The surface of thioredoxin covered by this nanobody centered on the Trp-Cys-Pro-Pro-Cys motif and the loops beside it, a patch of tryptophans, prolines and accessible backbone bordered by helices. All structures and binding effects described here were computed, and none was measured.

Target sequence: MRELTLYNEDNFREIERHEGVAVVRFSAPWCPPCQMSEDIFNHFAEQIESDIKVGKVNVDLAPVLTTKYEIWGMPSVLMFKDGQLVQRIPGVKSAGFYQQALLELKKGQ

Starting nanobody: QLQLVESGGGLVQAGGSMRLSCAASRNIEYYAVGWHRQAPGKQRELVAKILFKILDYADSVKGRFTISRDNTKNTVYLQMNSLKVEDTAVYYCAAEDGWSGELYWGQGTQVTVSS

In silico complex, binder last:
């Protein structure tokens, strides 16, 4: 079982300074699509390489990050390469969708 | 299919106030809802956004404009005070669905500020 790091303004630099791939889910506990899709994201996270950073942000507790990364709605999954945001996936998607998006990110620069 | 209908635009003298409304066809409590504007010859710009309790404003309107929502009426408001001629634009309401990730737009309402 893989535990996901909770990121906020205090520790998000770990993502921004990471040399490699990171995947971060933005959500809120009051958000019905977030509640209904959490297990999908957790299953996706359990199936990816251990050198990929995977974490989550509660937008109620991280308003500066939410504004900085221009989170429009929730949930949103953001994918980073070498600290740069390269993929934004709003809404509820299947684990296969996230897997394909990650594959495309690894193939390109 | 979410429908967004703006109202409240019109002609107003500089220094005046106006309130825009964006009525949604269903509950948008967990949606990100924003007001954008487009002046003639300019790019559309975000004016104000509300995502739950998180509020974001363009620098040009901070202290003068206030975004708020009434979830019982499925409506988002933009209160515009101390209006300037440069606030003249078509104002659009936009909302992003948390399920699909799709962004919906209203058709816009004209705000004209005369000196």
């Amino acid at each position: 079982m893989r535990e996901l790091t909770l990121y906020n303004e205090d520790n998000f630099r770990e993502i921004e300074r990471h040399e490699g791939v990171a995947v971060v889910r933005f959500s809120a506990p009051w958000c019905p699509p977030c509640q209904m899709s959490e297990d999908i994201f957790n299953h996706f996270a359990e199936q990816i390489e251990s050198d990929i950073k995977v974490g989550k942000v509660n937008v109620d507790l991280a308003p500066v990050l939410t504004t900085k990364y221009e989170i429009w709605g929730m949930p949103s999954v953001l994918m980073f390469k070498d600290g740069q945001l390269v993929q934004r996936i709003p809404g509820v998607k299947s684990a296969g969708f996230y897997q394909q998006a990650l594959l495309e990110l690894k193939k390109g620069q | 299919q979410l429908q967004l209908v703006e109202s409240g635009g019109g002609l107003v003298q500089a220094g005046g106030s106006m309130r825009l409304s964006c009525a949604a066809s269903r509950n948008i409590e967990y949606y990100a809802v924003g007001w954008h504007r487009q002046a003639p010859g300019k790019q559309r710009e975000l004016v104000a956004k509300i995502l739950f309790k998180i509020l974001d404003y363009a620098d040009s309107v901070k202290g003068r404009f206030t975004i708020s929502r009434d979830n019982t009426k499925n409506t988002v408001y933009l209160q515009m005070n101390s209006l300037k001629v440069e606030d003249t634009a078509v104002y659009y309401c936009a909302a992003e669905d948390g399920w699909s990730g799709e962004l919906y737009w209203g058709q816009g309402t004209q705000v004209t500020v005369s000196s």

Residues are numbered sequentially along each chain, without an antibody numbering scheme. In the starting model, the binder's A32, H36, L46, K49 and E96 gathered around target W72. Binder Y30 and F52 lay against target W30, while binder W99 covered target P32 and P33. Each variant was made from the best design so far, called the parent, and compared with it.

W99→Y + S100→A, both in CDR3, left predicted binding about the same. Tyrosine still covered target P32, P33 and M36, and it kept the backbone hydrogen bond to V92 while losing the packing there. Binder residue 100 bonded to target K93 through its backbone, so that link survived the loss of the serine hydroxyl.

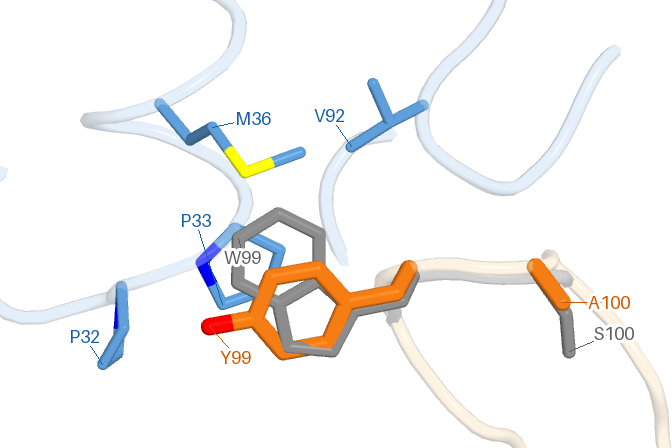
W99→Y + S100→A near target P32, P33, M36 and V92, with old side chains in gray, new ones in orange and target residues in blue. Throughout, dashed lines are the polar contacts of just the one model drawn; some don't hold up in repeat predictions, and the text doesn't count them.

Y30→K + G101→I made a far poorer predicted binder. In the parent, Y30 of CDR1 rested on target W30 and P32, and G101 of CDR3 just grazed target P90 and G91. The variant could not be placed reliably on the target. Losing the aromatic ring, crowding the glycine site, or both could have been responsible.

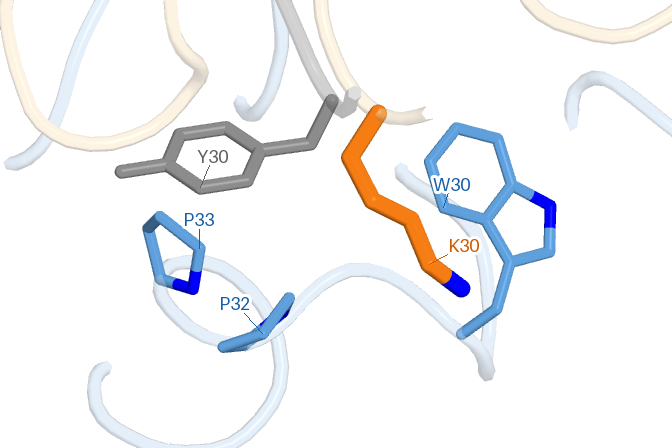
The Y30→K mutation beside target W30, P32 and P33.

With W99→F, the prediction hardly moved. Phenylalanine held on to target P33 and M36 and the backbone bond with V92, but no longer packed against P32 or V92. Elsewhere, contacts shifted around binder Y30, L51 and I54. A smaller aromatic ring appeared adequate here, though it offered no advantage.

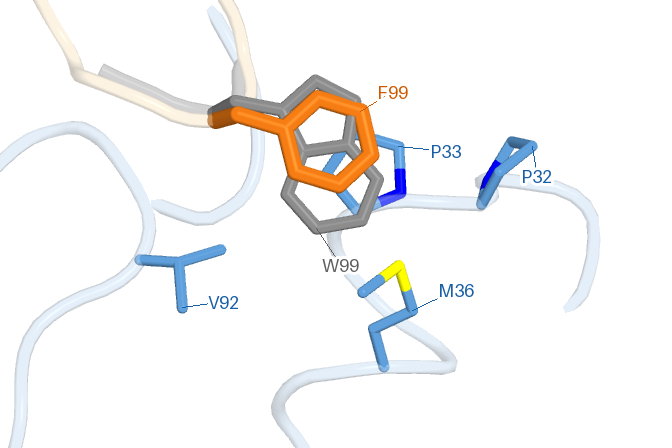
W99→F with target P32, P33, M36 and V92.

The predicted effect of Y30→M + G98→Y was strongly negative. Methionine replaced the ring that lay on target W30 and P32, while tyrosine added bulk where CDR3 skimmed target P33, M74, P75, G91 and V92. No dependable model of the complex emerged, and the two mutations' effects could not be separated.

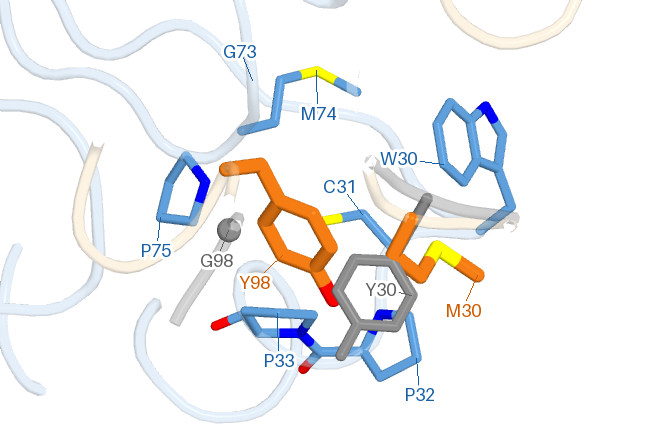
Y30→M + G98→Y laid onto the parent's pose, near target W30, P32, P33, M74 and P75.

I54→V, in CDR2, scored level with the parent. Isoleucine had leaned on target V59, P63 and T66, whereas valine, one carbon smaller, only brushed V59 and T66. Close packing on this helical edge seemed to contribute little.

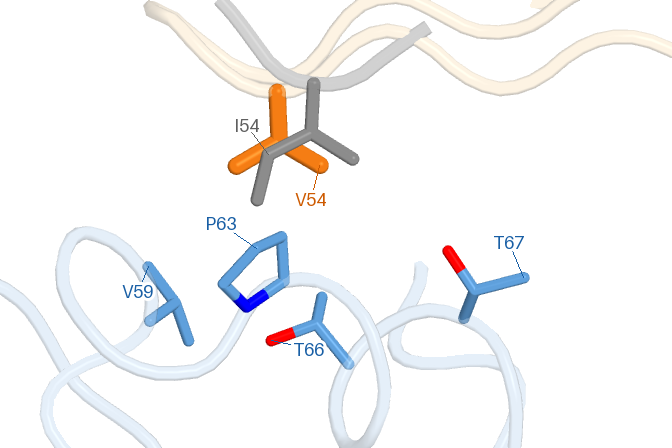
I54→V facing target V59, P63, T66 and T67.

G101→F was predicted to bind much worse. Glycine had made only glancing contact with target P90 and G91, and with phenylalanine the binder's placement became uncertain. A lightly touching glycine can look like an empty space to fill, but it may sit where the loop has no room for a side chain.

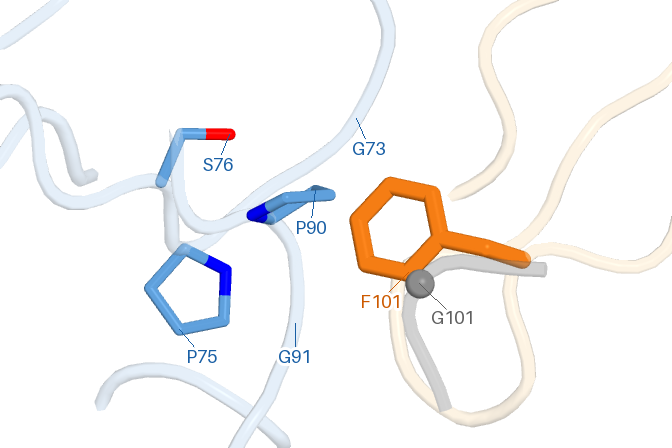
G101→F near target G73, P75, S76, P90 and G91.

G98→R scored far below the parent. A long, charged side chain replaced the glycine lying close to target P33, M74 and P75, and the model gave no trustworthy arrangement from which to read new contacts. Crowding was a plausible cause, and here binder Y30 was intact.

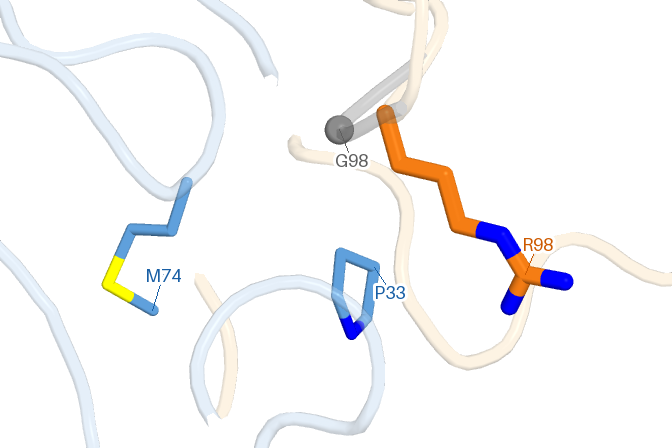
G98→R next to target P33 and M74.

L51→W, in CDR2, gave a poorer predicted binder. Leucine had lightly touched target T66 and the stretch from I71 to M74, while tryptophan pressed against target W30, C31, G73 and M74. New hydrogen bonds to target W72 appeared, but binder Y30 lost target W30, and binder I54 lost target V59 and T66. The larger ring may have made its contacts at its neighbors' expense.

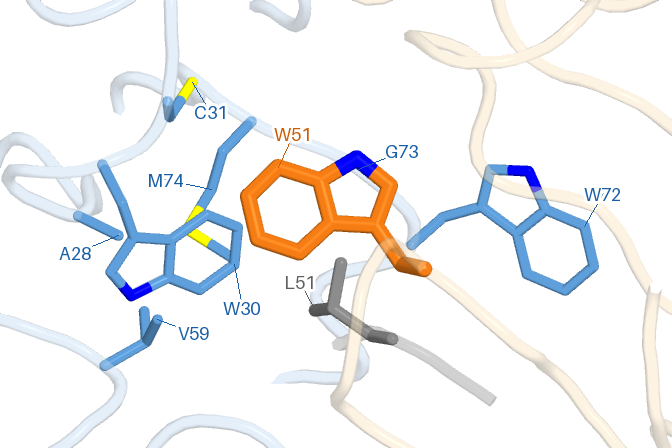
L51→W among target W30, C31, V59, W72, G73 and M74.

Y30→W + F52→L had a neutral predicted effect. The binder's new tryptophan extended the tyrosine's coverage of target W30 and P32 to C31 and P33. Leucine kept the phenylalanine's contact with target W30 and also reached V59, D60 and M74, although binder I54 let go of V59. Broader contact did not translate into a better prediction, and the starting design remained the parent.

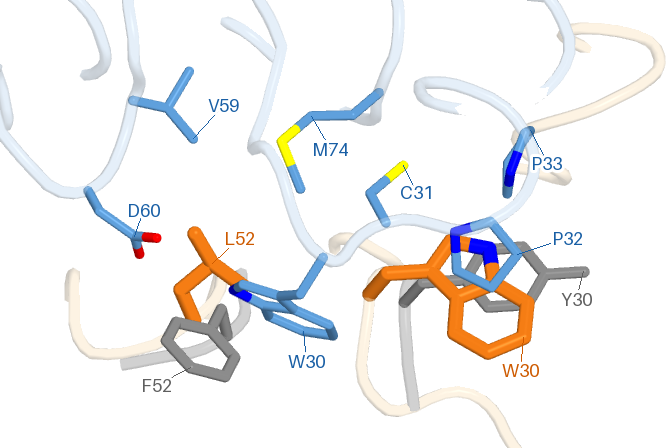
Binder Y30→W + F52→L with target W30, C31, P32, P33, V59, D60 and M74.

For S100→W, the predicted effect was negative. Serine had made a backbone hydrogen bond to target K93, but the tryptophan variant had no well-defined placement. Since alanine had been tolerated here alongside W99→Y, the added bulk was a likelier problem than the missing hydroxyl.

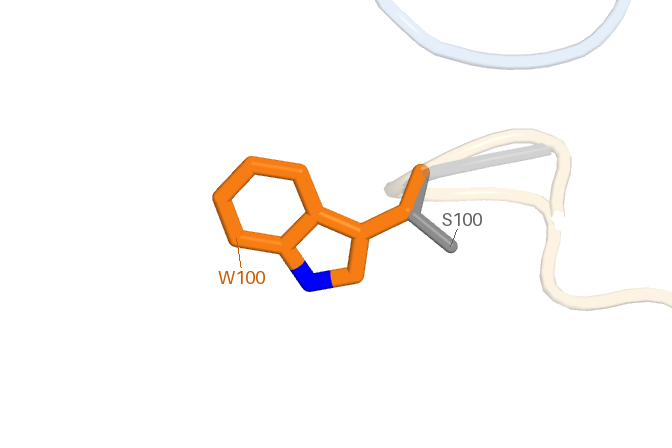
S100→W on the binder, with no target residue near enough to be drawn.

L103→W, in CDR3, was a far better predicted binder and became the parent. Leucine had made no consistent contact with the target, whereas tryptophan joined the binder residues surrounding target W72. Binder E96 also settled against target G73, while binder I54 lost target V59. The broad indole ring probably spanned a gap that leucine could not reliably close, burying more of the target's tryptophan.

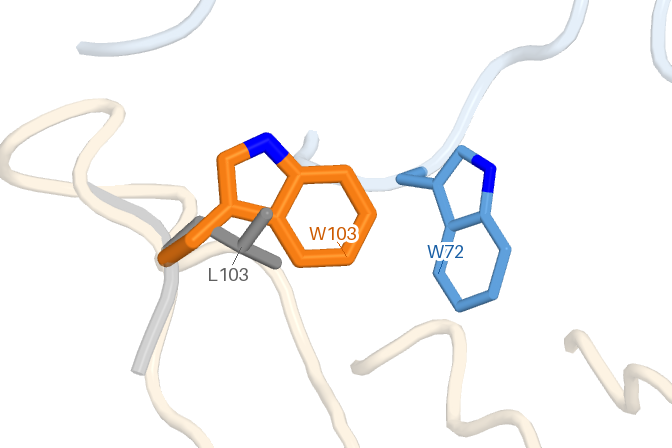
L103→W beside target W72.

F52→N, in CDR2, scored above this new parent and was carried forward with W103. In the parent, phenylalanine had rested against target W30 and D60. Asparagine kept the W30 contact and formed a hydrogen bond to D60. An amide can donate a hydrogen bond to a carboxylate, which likely made it a better neighbor for the aspartate than a nonpolar ring.

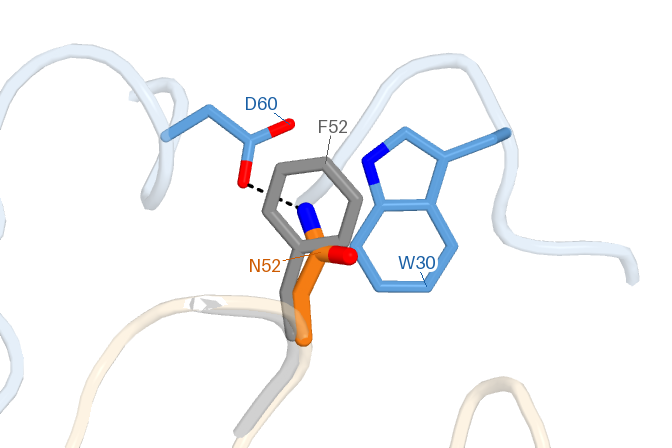
F52→N with target W30 and D60.

E96→S, in CDR3, was predicted to bind far worse. Glutamate had stretched along target W72, G73 and P90, hydrogen bonding to the G73 backbone and forming a salt bridge with target R88. Serine retained only the W72 contact and was apparently too short to reach the other partners.

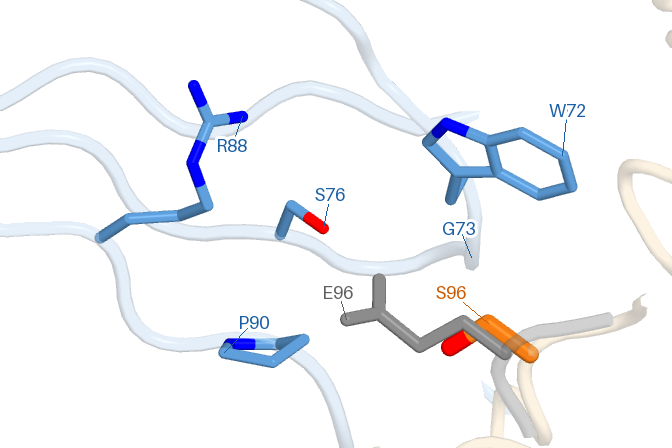
E96→S near target W72, G73, S76, R88 and P90.

G101→D had a large negative effect on predicted binding. Where glycine had skimmed target P90 and G91, aspartate pressed on P90 and formed a salt bridge with target K93. However, the backbone of binder S100 lost its hydrogen bond to that lysine. Together with the phenylalanine result, this suggested that the loop needed glycine's small size or flexibility more than an extra charge pair.

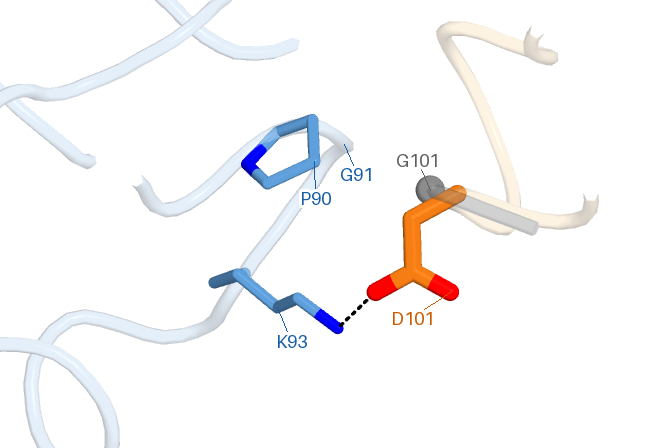
G101→D alongside target P90, G91 and K93.

W103→Y produced a much poorer predicted binder. Tyrosine still lay against target W72, as tryptophan had. Elsewhere, binder L51 lost target M74 and binder A32 gained a backbone bond with target W72. These changes did not readily explain so large a drop, though the results with both leucine and tyrosine hinted that the full area of the indole mattered.

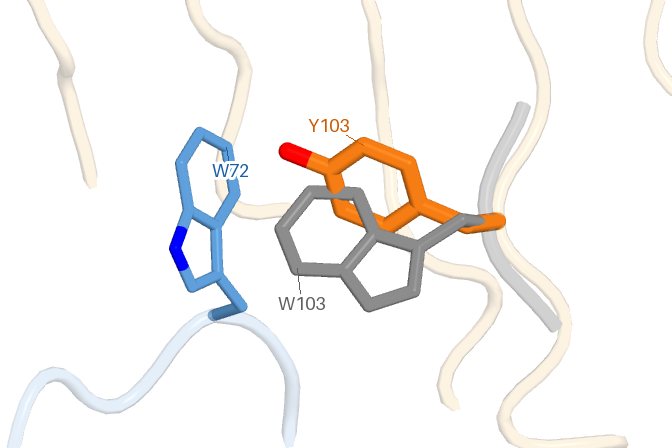
W103→Y against target W72.

W99→F, now on the parent carrying N52 and W103, again made no real difference to predicted binding and was not kept. Phenylalanine preserved the contacts with target P32, P33 and M36 and the backbone bond to V92. Packing on V92 was lost, as was the bond from binder S100 to target K93. Losing that bond was therefore unlikely to be the whole explanation for G101→D.

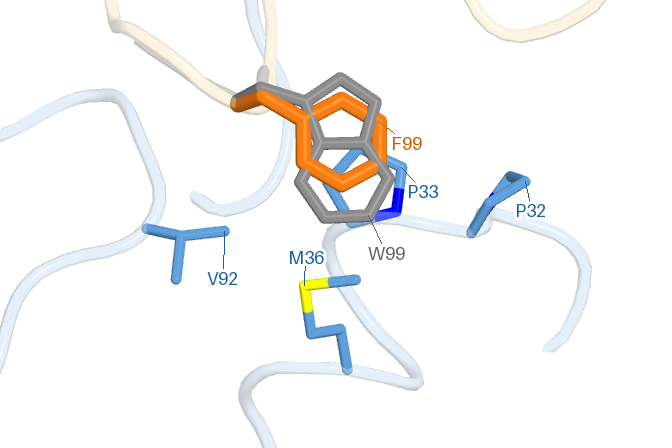
W99→F in this parent, with target P32, P33, M36 and V92.

G98→L fell far below the parent in predicted binding. In this parent, glycine formed a backbone-to-backbone hydrogen bond with target V92, and the leucine variant could not be positioned with any certainty. Such a bond brings the two chains close together, probably too close to admit a branched side chain here.

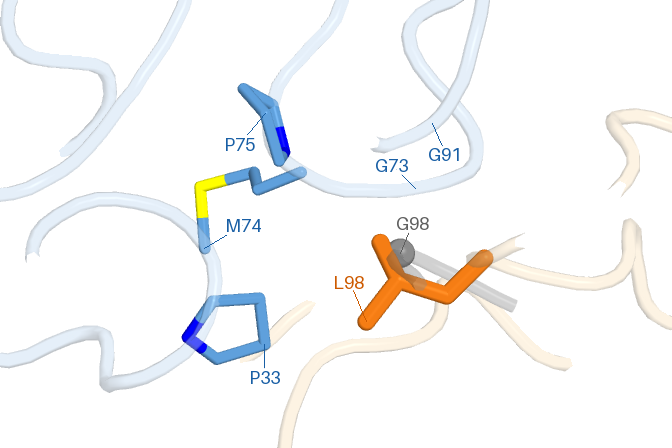
G98→L amid target P33, G73, M74, P75 and G91.

A32→G + E96→Q, in CDR1 and CDR3, was predicted to bind better, and both mutations were kept. Glycine traded alanine's packing on target W72 for a backbone hydrogen bond with it. Glutamine gave up the salt bridge to target R88 but preserved glutamate's contacts with W72, G73 and P90, including the bond to the G73 backbone. Binder L51 also gained contact with target I71.

Neither mutation was tried alone, so neither could claim the credit, and the backbone bond at binder position 32 had also appeared with alanine in poorer variants. Still, the contrast with serine suggested that reach and hydrogen bonding mattered more than charge at position 96.

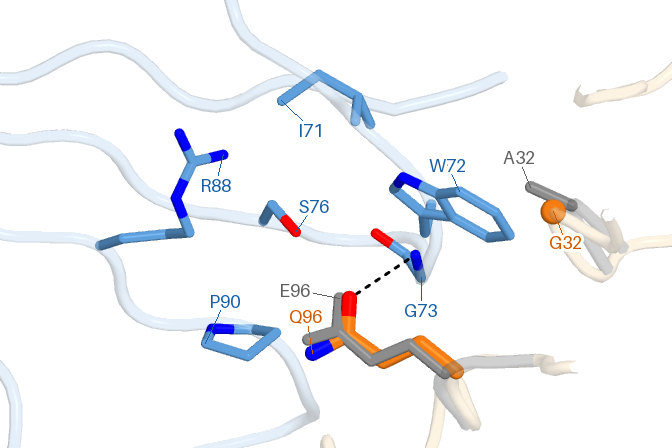
A32→G + E96→Q near target I71, W72, G73, R88 and P90.

G98→A was a far poorer predicted binder than its parent. Glycine's backbone bond to target V92 disappeared, leaving alanine in only faint contact with target P33, M74, P75, G91 and V92. Even a methyl group seemed to be too much, whether it pushed the chains apart or disfavored a backbone shape available to glycine.

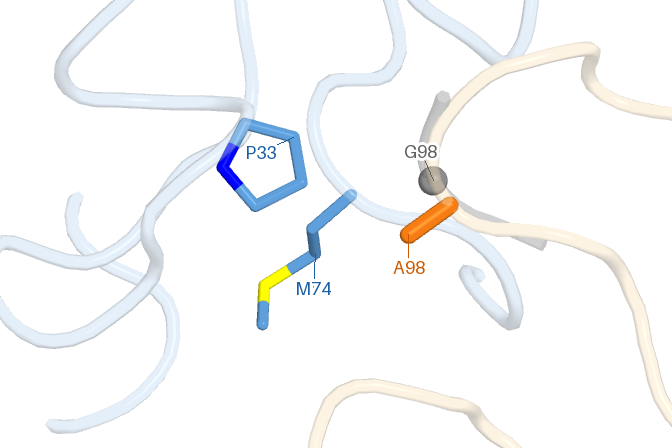
G98→A beside target P33 and M74.

The best design overall carried A32→G + F52→N + E96→Q + L103→W. It was predicted to bind far better than the starting nanobody, and its interface was modelled with confidence.

Final sequence: QLQLVESGGGLVQAGGSMRLSCAASRNIEYYGVGWHRQAPGKQRELVAKILNKILDYADSVKGRFTISRDNTKNTVYLQMNSLKVEDTAVYYCAAQDGWSGEWYWGQGTQVTVSS

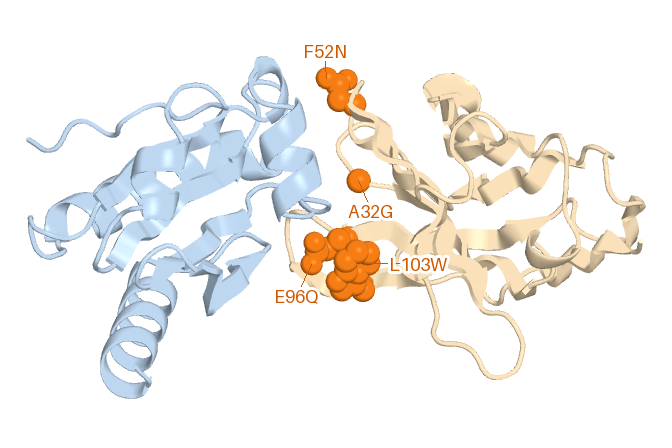
The whole final complex, with the target in pale blue, the binder in pale orange and side chains that differ from the start as orange spheres.

Above all, the predictions favored a binder that enclosed target W72, with tryptophan at binder position 103 joining H36, L46 and K49. They also favored hydrogen bonds to the target backbone from I71 to G73, supplied by binder K49, G32 and a long polar side chain at 96, best as glutamine paired with G32. Beside target W30 and D60, the preferred residue at binder position 52 was asparagine, a compact hydrogen bond donor.

Over target P32, P33 and M36, each aromatic residue tried at binder position 99 served about equally, with its backbone bonded to target V92. Binder position 54 accepted either isoleucine or valine. The predictions disfavored tryptophan at binder positions 51 and 100, a short side chain at 96 and a smaller one at 103. Most consistently, they favored keeping glycine at 98 and 101, where CDR3 ran close to the target and every variant that added a side chain was predicted to bind far worse.